A binder to this site on the ribonuclease P protein component from Planctomycetota faces a mixed surface, where charged side chains, exposed loop backbone and nonpolar groups lie close together. Any polar group it covers must give up water and find a new partner, while nonpolar groups need a complementary shape. The binder here is a nanobody (VHH) of 116 residues, numbered sequentially rather than by an antibody scheme.

Target sequence: MNSNRFPKSARLLKSDEFDRVFRRRCVVSDDLLVLHAERGLAEETRMGLVVSRKCGNAVVRNRWKRILREAFRLVRSELPQGLDLVIVPRRNGKPGAIPSLVAAQSSLSELVKRAAKKLASASK

Starting nanobody: QVQLVESGGGLVQPRGSLRLSCAASGFEFSWRYMSWYRQAPGKEREMVSTINTEGTKTNYSDSVKGRFTISRDNAKNTVYLHMNSLKPEDTAVYYCNARGRSNSPWGQGTQVTVSS

Co-folded model of the target and the binder:
Amino acid sequence: MNSNRFPKSARLLKSDEFDRVFRRRCVVSDDLLVLHAERGLAEETRMGLVVSRKCGNAVVRNRWKRILREAFRLVRSELPQGLDLVIVPRRNGKPGAIPSLVAAQSSLSELVKRAAKKLASASK
Amino acid sequence: QVQLVESGGGLVQPRGSLRLSCAASGFEFSWRYMSWYRQAPGKEREMVSTINTEGTKTNYSDSVKGRFTISRDNAKNTVYLHMNSLKPEDTAVYYCNARGRSNSPWGQGTQVTVSS
């Protein structure tokens, strides 16, 4: 129905939700992003963002958030279900060096697949 | 190509048992919640049971709760429905499908007939 939309139900919003994901210690990264993952309680995979002031000013940070949310919206229906994700842009030393939407989609898709494999091999 | 092949149906007496199987291919089975559905003649297809990706969380419709058990084997890309204490009103064609993939085709289903 609304699989390509990014509803509030697909977002991590509260600090304890972020903390739960961080405590799992399941981390994967590439040159664009660091991704933390944990099993969620809901069928929908959810994501939260941590975009630090070191990524740039408010305009740059908001652009990071917009691109990552759009990338997730576009790929989420093809990703593993039932995960809670926290996504952290890597610093690249220059404000405004924000990836293209296609690069963000590719990075997110690959990192989530790697995280799902790590969670599956560690589950007991 | 997504394929879903249901099997294990048959004719059974009331209070009898059956185990249904659904072999899945053409998608990442271990990434998807799976559900069983059924459709009796002249009725809408209804959801019977759902299971999460690792098999640790299950849900059932009120009409089958306590009598049916869903399970999965991700190594075999297979979801199961163990049906106990069968009643004539359980007579239907049973289908499996992956949740959250709106374009997933339906299989042919497997007929379960509980004699009266």
């Amino acid at each position: 129905m609304n699989s390509n939309r990014f509803p509030k139900s697909a977002r991590l919003l509260k600090s304890d939700e972020f903390d739960r994901v961080f405590r799992r210690r399941c981390v994967v990264s590439d040159d664009l992003l660091v991704l933390h993952a944990e099993r969620g309680l809901a069928e929908e995979t959810r994501m939260g963002l941590v975009v630090s002031r070191k990524c740039g000013n408010a305009v740059v940070r908001n652009r990071w958030k917009r691109i990552l949310r759009e990338a997730f919206r576009l790929v989420r229906s093809e990703l593993p279900q039932g995960l809670d994700l926290v996504i952290v842009p890597r610093r690249n030393g220059k404000p405004g060096a924000i990836p293209s939407l296609v690069a963000a989609q590719s990075s997110l898709s690959e990192l989530v697949k790697r995280a799902a494999k790590k969670l599956a091999s560690a589950s007991k | 190509q997504v394929q879903l092949v249901e099997s294990g149906g048959g004719l059974v007496q009331p209070r009898g048992s059956l185990r249904l199987s659904c072999a899945a291919s053409g998608f990442e089975f271990s990434w998807r919640y799976m559900s069983w559905y059924r459709q009796a003649p002249g009725k809408e297809r209804e959801m019977v049971s759902t299971i999460n990706t690792e098999g640790t969380k299950t849900n059932y419709s009120d009409s089958v709760k306590g009598r049916f058990t869903i399970s999965r084997d991700n190594a075999k890309n297979t979801v199961y429905l163990h049906m106990n204490s069968l009643k004539p009103e359980d007579t239907a064609v049973y289908y499996c499908n992956a949740r959250g993939r709106s374009n997933s085709p339906w299989g042919q289903g497997t007929q379960v007939t509980v004699s009266s």

All structures and binding outcomes described here come from prediction, and none has been measured.

In the starting complex, the nanobody's CDR1 residues Trp31, Arg32 and Tyr33 lie along the target loop from Ser77 to Gly82, with Tyr33 also reaching a second target loop at Ala42 and Glu43. Glu54 of CDR2 forms a salt bridge with target Arg39, and Arg99 of CDR3 forms one with target Glu43. Each round mutates the best design so far and is compared with it.

## Round 1: positions 33 and 101

There is reason to expect that Tyr33 to Lys, together with Arg101 to Asn, makes binding much weaker. Tyr33 rests against target Glu43 and Gln81, hydrogen-bonds to the backbone of Ala42, and bonds through its own backbone to Gln81. Arg101, in CDR3, only grazes target Glu78. The variant cannot be placed reliably on the target. Losing the tyrosine is the likelier cause, although the mutations are not separated.

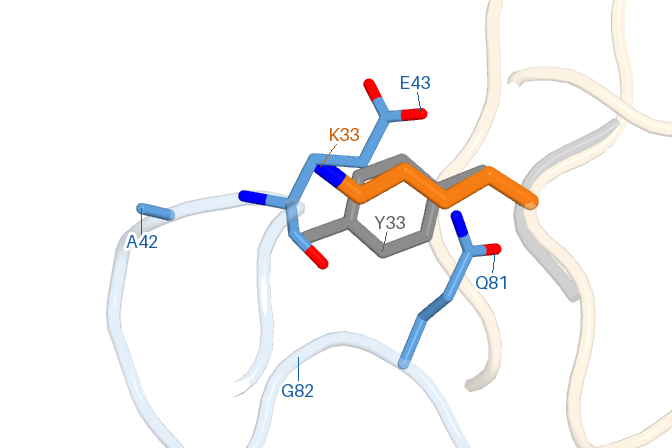
Tyr33 to Lys laid onto the earlier pose near target Ala42, Glu43 and Gln81, with the old side chain gray, the new one orange and target residues blue. Only one of the repeated predictions is pictured each time, with dashes for its possible hydrogen bonds; the discussion ignores those that don't recur across predictions.

## Round 2: position 33

When the Tyr33 to Asn variant is assessed, it is predicted to bind far less strongly than the best design so far. Again no dependable pose emerges. Asparagine can form hydrogen bonds, but it probably lacks the reach and broad face with which the ring lies against target Glu43 and Gln81.

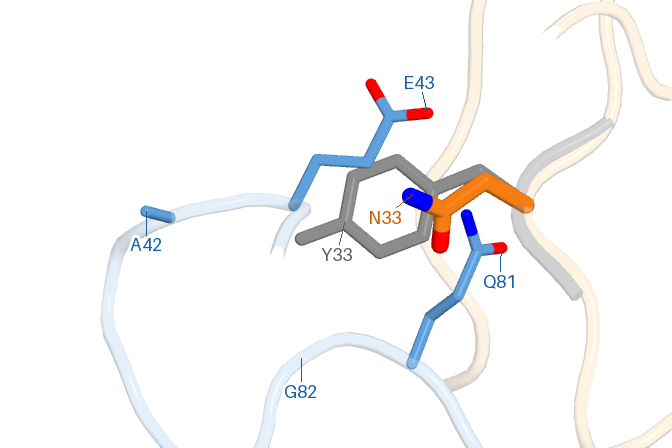
Tyr33 to Asn laid onto the earlier pose, beside target Ala42, Glu43, Gln81 and Gly82.

## Round 3: position 31

The binder with Trp31 to Gln is expected to bind much less avidly. The indole lies against target Pro80 and the helix residue Lys113, while the backbone at this position pairs with that of Gln81. Glutamine could make the same backbone bond, so the variant's uncertain placement suggests that the large nonpolar side chain matters.

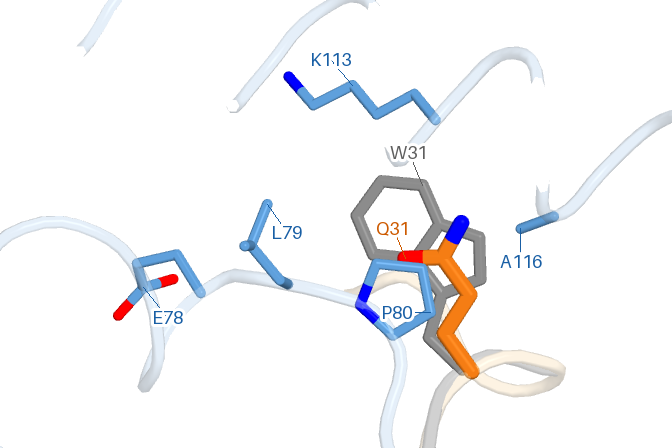
Trp31 to Gln laid onto the earlier pose, near target Leu79, Pro80 and Lys113.

## Round 4: position 32

With Arg32 to Ser, the binder is predicted to associate with the target far less readily. Arg32 hydrogen-bonds to the backbone of target Ser77 and Leu79 and leans on Gln81. Serine is presumably too short to span that stretch of loop, and the model finds no convincing arrangement for the complex.

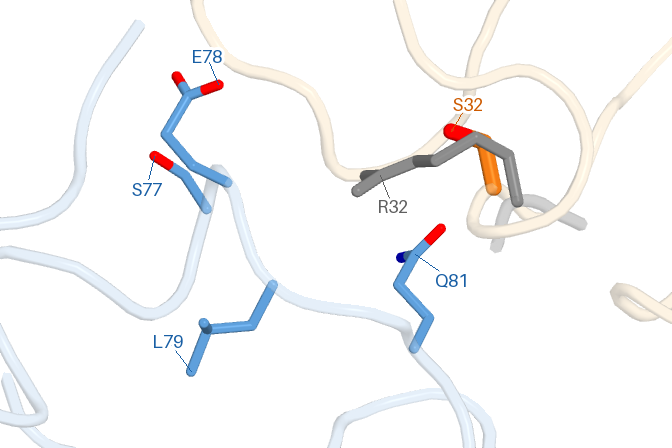
Arg32 to Ser, with target Ser77, Glu78, Leu79 and Gln81.

## Round 5: position 100

Gly100 to Ile can be expected to weaken binding. This CDR3 glycine only brushes target Glu43 and Gln81. Isoleucine makes no lasting contact, and neighbouring Arg99 loses its backbone hydrogen bond to target Gln81. A branched side chain may restrict a loop conformation that glycine allows.

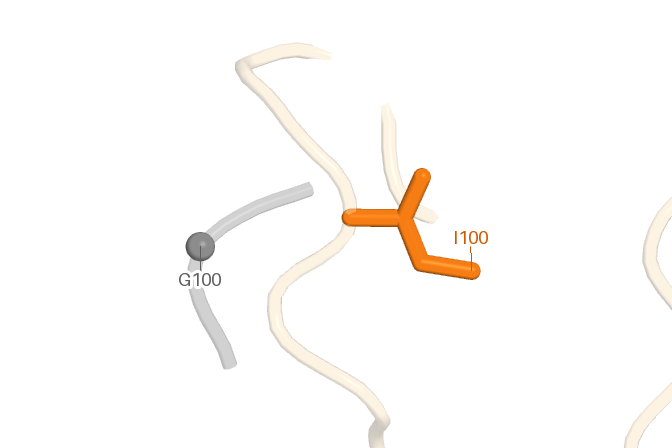
Gly100 to Ile, with the old binder laid onto the new pose and no target residue near enough to draw.

## Round 6: position 53

The Thr53 to Asp variant binds, by prediction, far less strongly than the best design so far. Thr53, in CDR2, scarcely meets target Arg39 and Gln81, yet the variant has no reliable pose. The contacts do not explain so large an effect, though a new charge beside the binder's own Glu54 may be unfavorable.

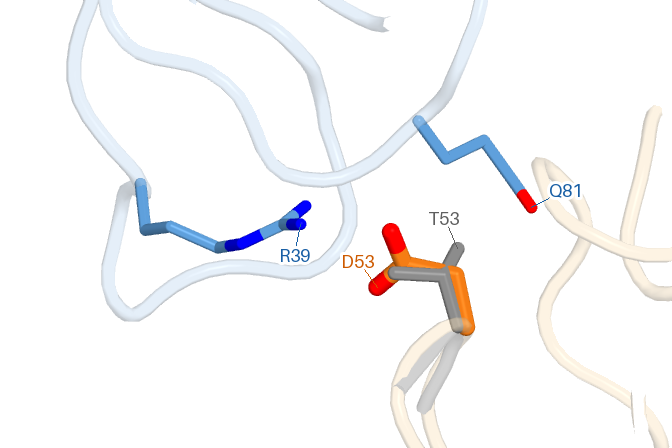
Thr53 to Asp laid onto the earlier pose, near target Arg39 and Gln81.

## Round 7: positions 33 and 99

The binder carrying Tyr33 to Phe and Arg99 to Tyr is expected to hold the target much less avidly. Phenylalanine keeps the ring but lacks the hydroxyl available to the backbone of target Ala42, and tyrosine cannot replace the salt bridge from Arg99 to target Glu43. No trustworthy pose remains, and this round cannot apportion the loss.

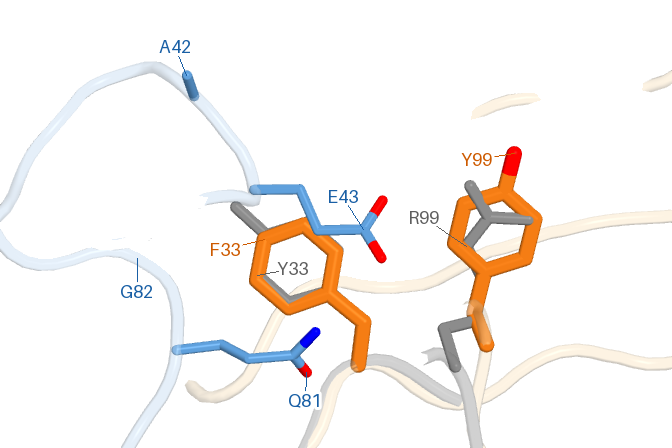
Tyr33 to Phe and Arg99 to Tyr laid onto the earlier pose, around target Ala42, Glu43 and Gln81.

## Round 8: positions 33 and 53

Tyr33 to Glu with Thr53 to Leu gives a variant predicted to associate far less readily. Its position on the target is unresolved. Glutamate would replace the ring with a negative charge close to target Glu43, a plausible source of repulsion, but the part played by the bulkier Leu53 is unknown.

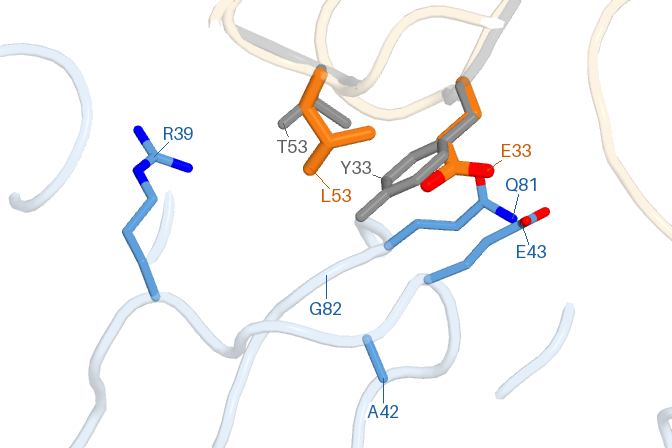
Tyr33 to Glu and Thr53 to Leu laid onto the earlier pose, near target Arg39, Glu43 and Gln81.

## Round 9: position 54

There is reason to expect that Glu54 to Trp makes binding stronger. Glutamate engages only target Arg39. Tryptophan gives up the salt bridge but still lies against Arg39, extends to Leu83 on a strand and Leu119 and Ala120 on a helix, and hydrogen-bonds to the backbone of Gly82. Covering this nonpolar patch appears to outweigh both the exposed ion pair and the loss of the bond from binder Arg32 to target Leu79. The mutation is carried forward.

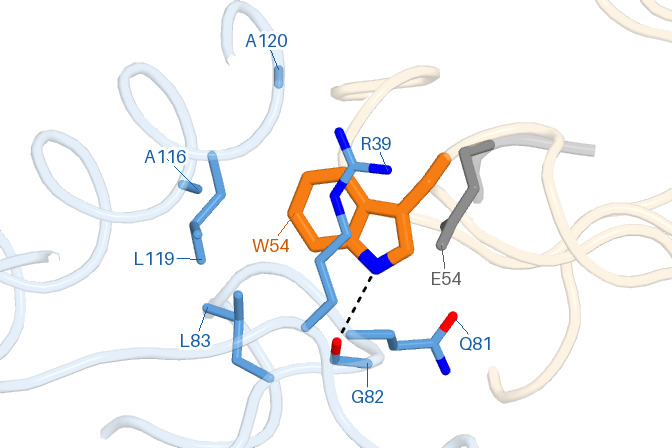
Glu54 to Trp, among target Arg39, Gly82, Leu83, Leu119 and Ala120.

## Round 10: position 57

The Lys57 to Pro variant is computed to bind more strongly than the best design so far. This CDR2 lysine, which initially hydrogen-bonds to the backbone of target Leu41, hardly reaches it in the Trp54 design, and proline makes no persistent contact. The contacts therefore do not account for the gain, though proline may stiffen CDR2 in a useful shape. Pro57 is retained.

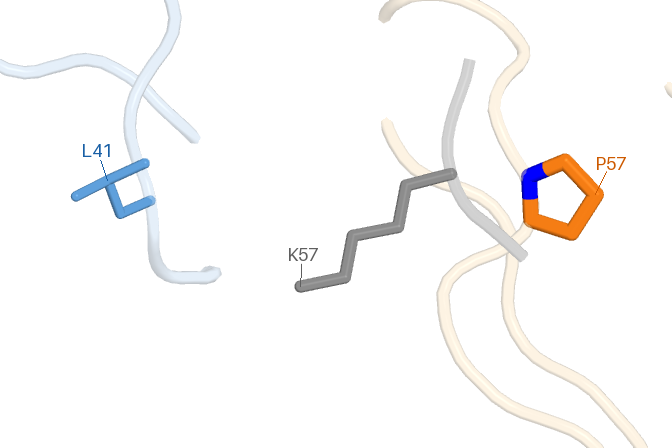
Lys57 to Pro, near target Leu41.

## Round 11: positions 32 and 54

The binder with Arg32 to Tyr and Trp54 to Glu is expected to bind far less avidly. It gives up the arginine lying on target Gln81 along with the ring covering Arg39, Leu83, Leu119 and Ala120, and it cannot be positioned with confidence. Round 9 suggests that restoring glutamate is costly, but Tyr32 may contribute as well.

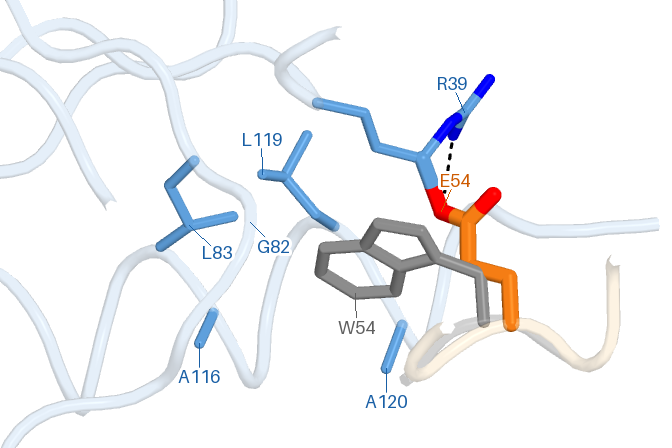
Trp54 to Glu, facing target Arg39, Leu83, Leu119 and Ala120.

## Round 12: positions 33 and 54

With Tyr33 to Phe and Trp54 to Phe, the binder is predicted to associate more readily. Phe54 covers the same target residues as tryptophan. Phe33 stays against target Glu43 and Gly82 but no longer engages Ala42 or Gln81. Elsewhere, Trp31 gains contact with target Leu79, and Thr53 hydrogen-bonds to the backbone of Gln81, while Arg99 loses its backbone bond to that residue.

The smaller rings may let the interface settle differently, although neither mutation can be credited alone. The hydroxyl at position 33 is dispensable in this setting, which casts some suspicion on the loss of Arg99 in round 7. Both phenylalanines are carried forward.

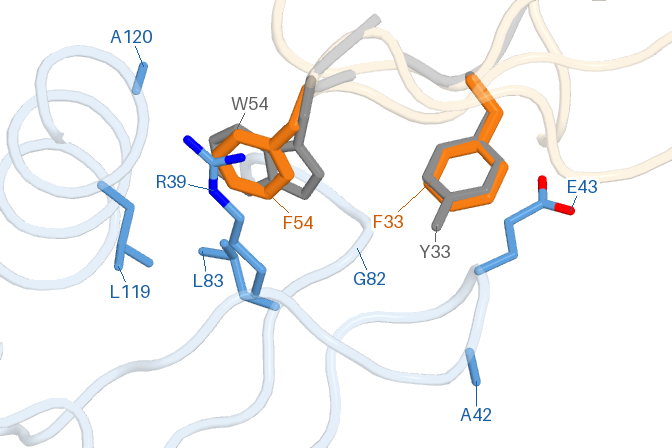
Tyr33 to Phe and Trp54 to Phe, with target Arg39, Glu43, Gly82, Leu83, Leu119 and Ala120.

## Round 13: positions 54 and 100

Phe54 to Trp, combined with Gly100 to Ala, can be expected to weaken binding. Tryptophan covers the same patch and recovers its hydrogen bond to the backbone of target Gly82, while alanine only skims Glu43 and Gln81. Phe33 regains contact with target Ala42 and Gln81, but Trp31 loses Leu79. Either the larger ring or a less flexible CDR3 could be responsible; added contacts alone do not ensure a better prediction.

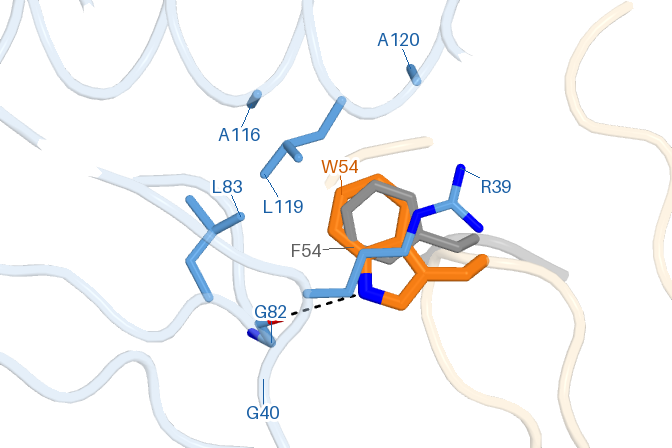
Phe54 to Trp, beside target Arg39, Gly82, Leu83, Leu119 and Ala120.

## Round 14: position 54

The Phe54 to Asn variant is predicted to bind far less strongly than the best design so far. Asparagine touches only target Arg39, abandoning Leu83, Leu119 and Ala120. Trp31 also loses target Leu79 and Thr53 its bond to Gln81, and renewed contacts from Phe33 and Arg99 to Gln81 do not compensate. This single mutation supports the inference that position 54 needs nonpolar bulk.

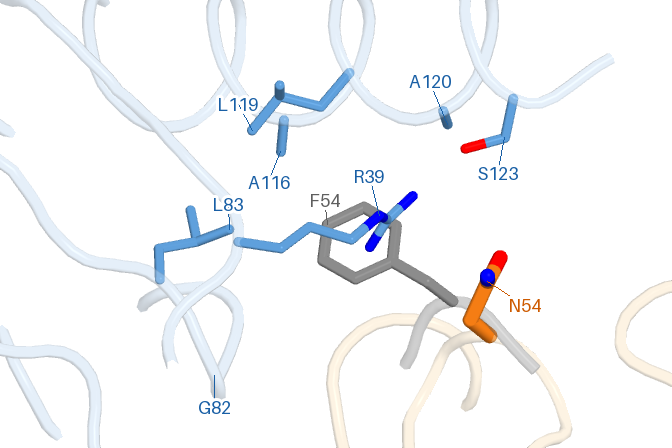
Phe54 to Asn, with target Arg39, Leu83, Leu119 and Ala120.

## Round 15: positions 31 and 54

The binder with Trp31 to His and Phe54 to Gln is expected to bind much less avidly. Histidine keeps target Leu79, Pro80 and the backbone pairing with Gln81, and adds a hydrogen bond to the backbone of Glu78, but no longer reaches Lys113. Glutamine meets target Arg39 and Ala120 but misses both leucines. Each mutation reduces nonpolar coverage, and their shares cannot be separated.

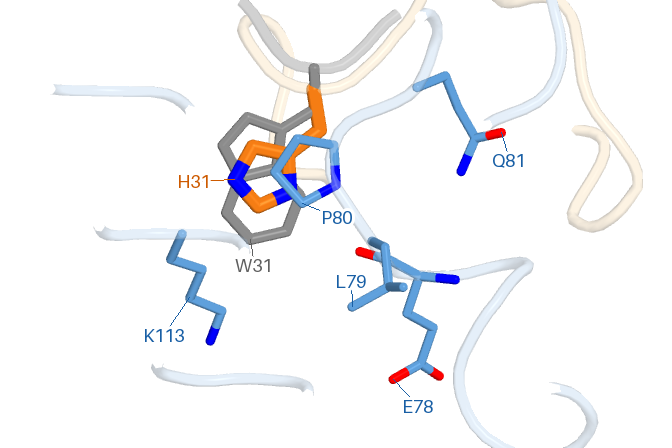
Trp31 to His, near target Glu78, Leu79, Pro80, Gln81 and Lys113.

## Round 16: position 31

With Trp31 to Met, the binder is predicted to associate less readily. Methionine preserves the contacts with target Leu79, Pro80 and Lys113 and the backbone pairing with Gln81, but loses Glu78, while Phe33 and Thr53 gain contacts with Gln81. A flexible nonpolar chain seems only a partial substitute for the broad, rigid indole.

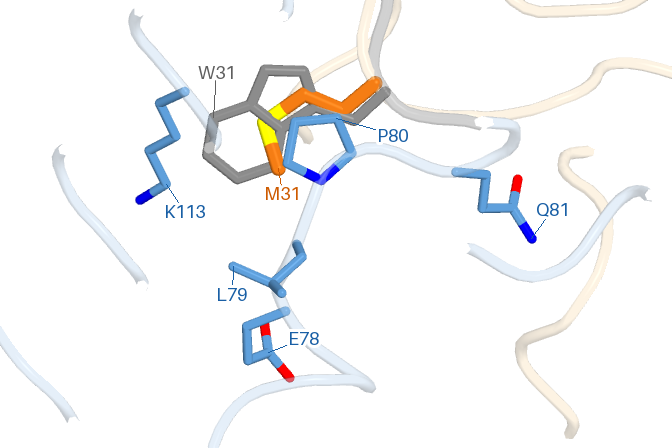
Trp31 to Met, against target Leu79, Pro80 and Lys113, with Glu78 and Gln81 nearby.

## The final design

The best design overall is that of round 12, which differs from the start by Tyr33 to Phe, Glu54 to Phe and Lys57 to Pro. It is predicted to bind far more strongly than the starting nanobody, and its interface is modelled with confidence.

Final sequence: QVQLVESGGGLVQPRGSLRLSCAASGFEFSWRFMSWYRQAPGKEREMVSTINTFGTPTNYSDSVKGRFTISRDNAKNTVYLHMNSLKPEDTAVYYCNARGRSNSPWGQGTQVTVSS

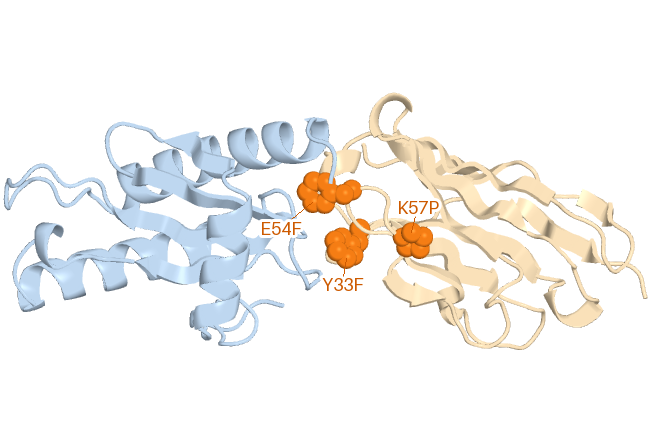
The whole final complex, with the target pale blue, the binder pale orange and the side chains that differ from the start as orange spheres.

The predictions favor a binder that sets aromatic rings around the target's Gln81 loop. Binder position 31 does best with tryptophan, spanning target Glu78 to Pro80 and Lys113. Position 33 favors a ring against target Glu43 and Gly82, with the hydroxyl optional. Position 54 favors a ring over target Arg39, Leu83, Leu119 and Ala120, in preference to a salt bridge with Arg39.

Polar contacts complete the interface: binder Arg32 reaches the backbone of target Ser77, Thr53 that of Gln81, and Arg99 pairs with Glu43, although Arg99 is never tested alone. Away from close contact, the predictions favor proline at position 57 and glycine at position 100. They disfavor small or polar replacements for the rings, serine at position 32, aspartate at 53 and a bulky branched side chain at 100.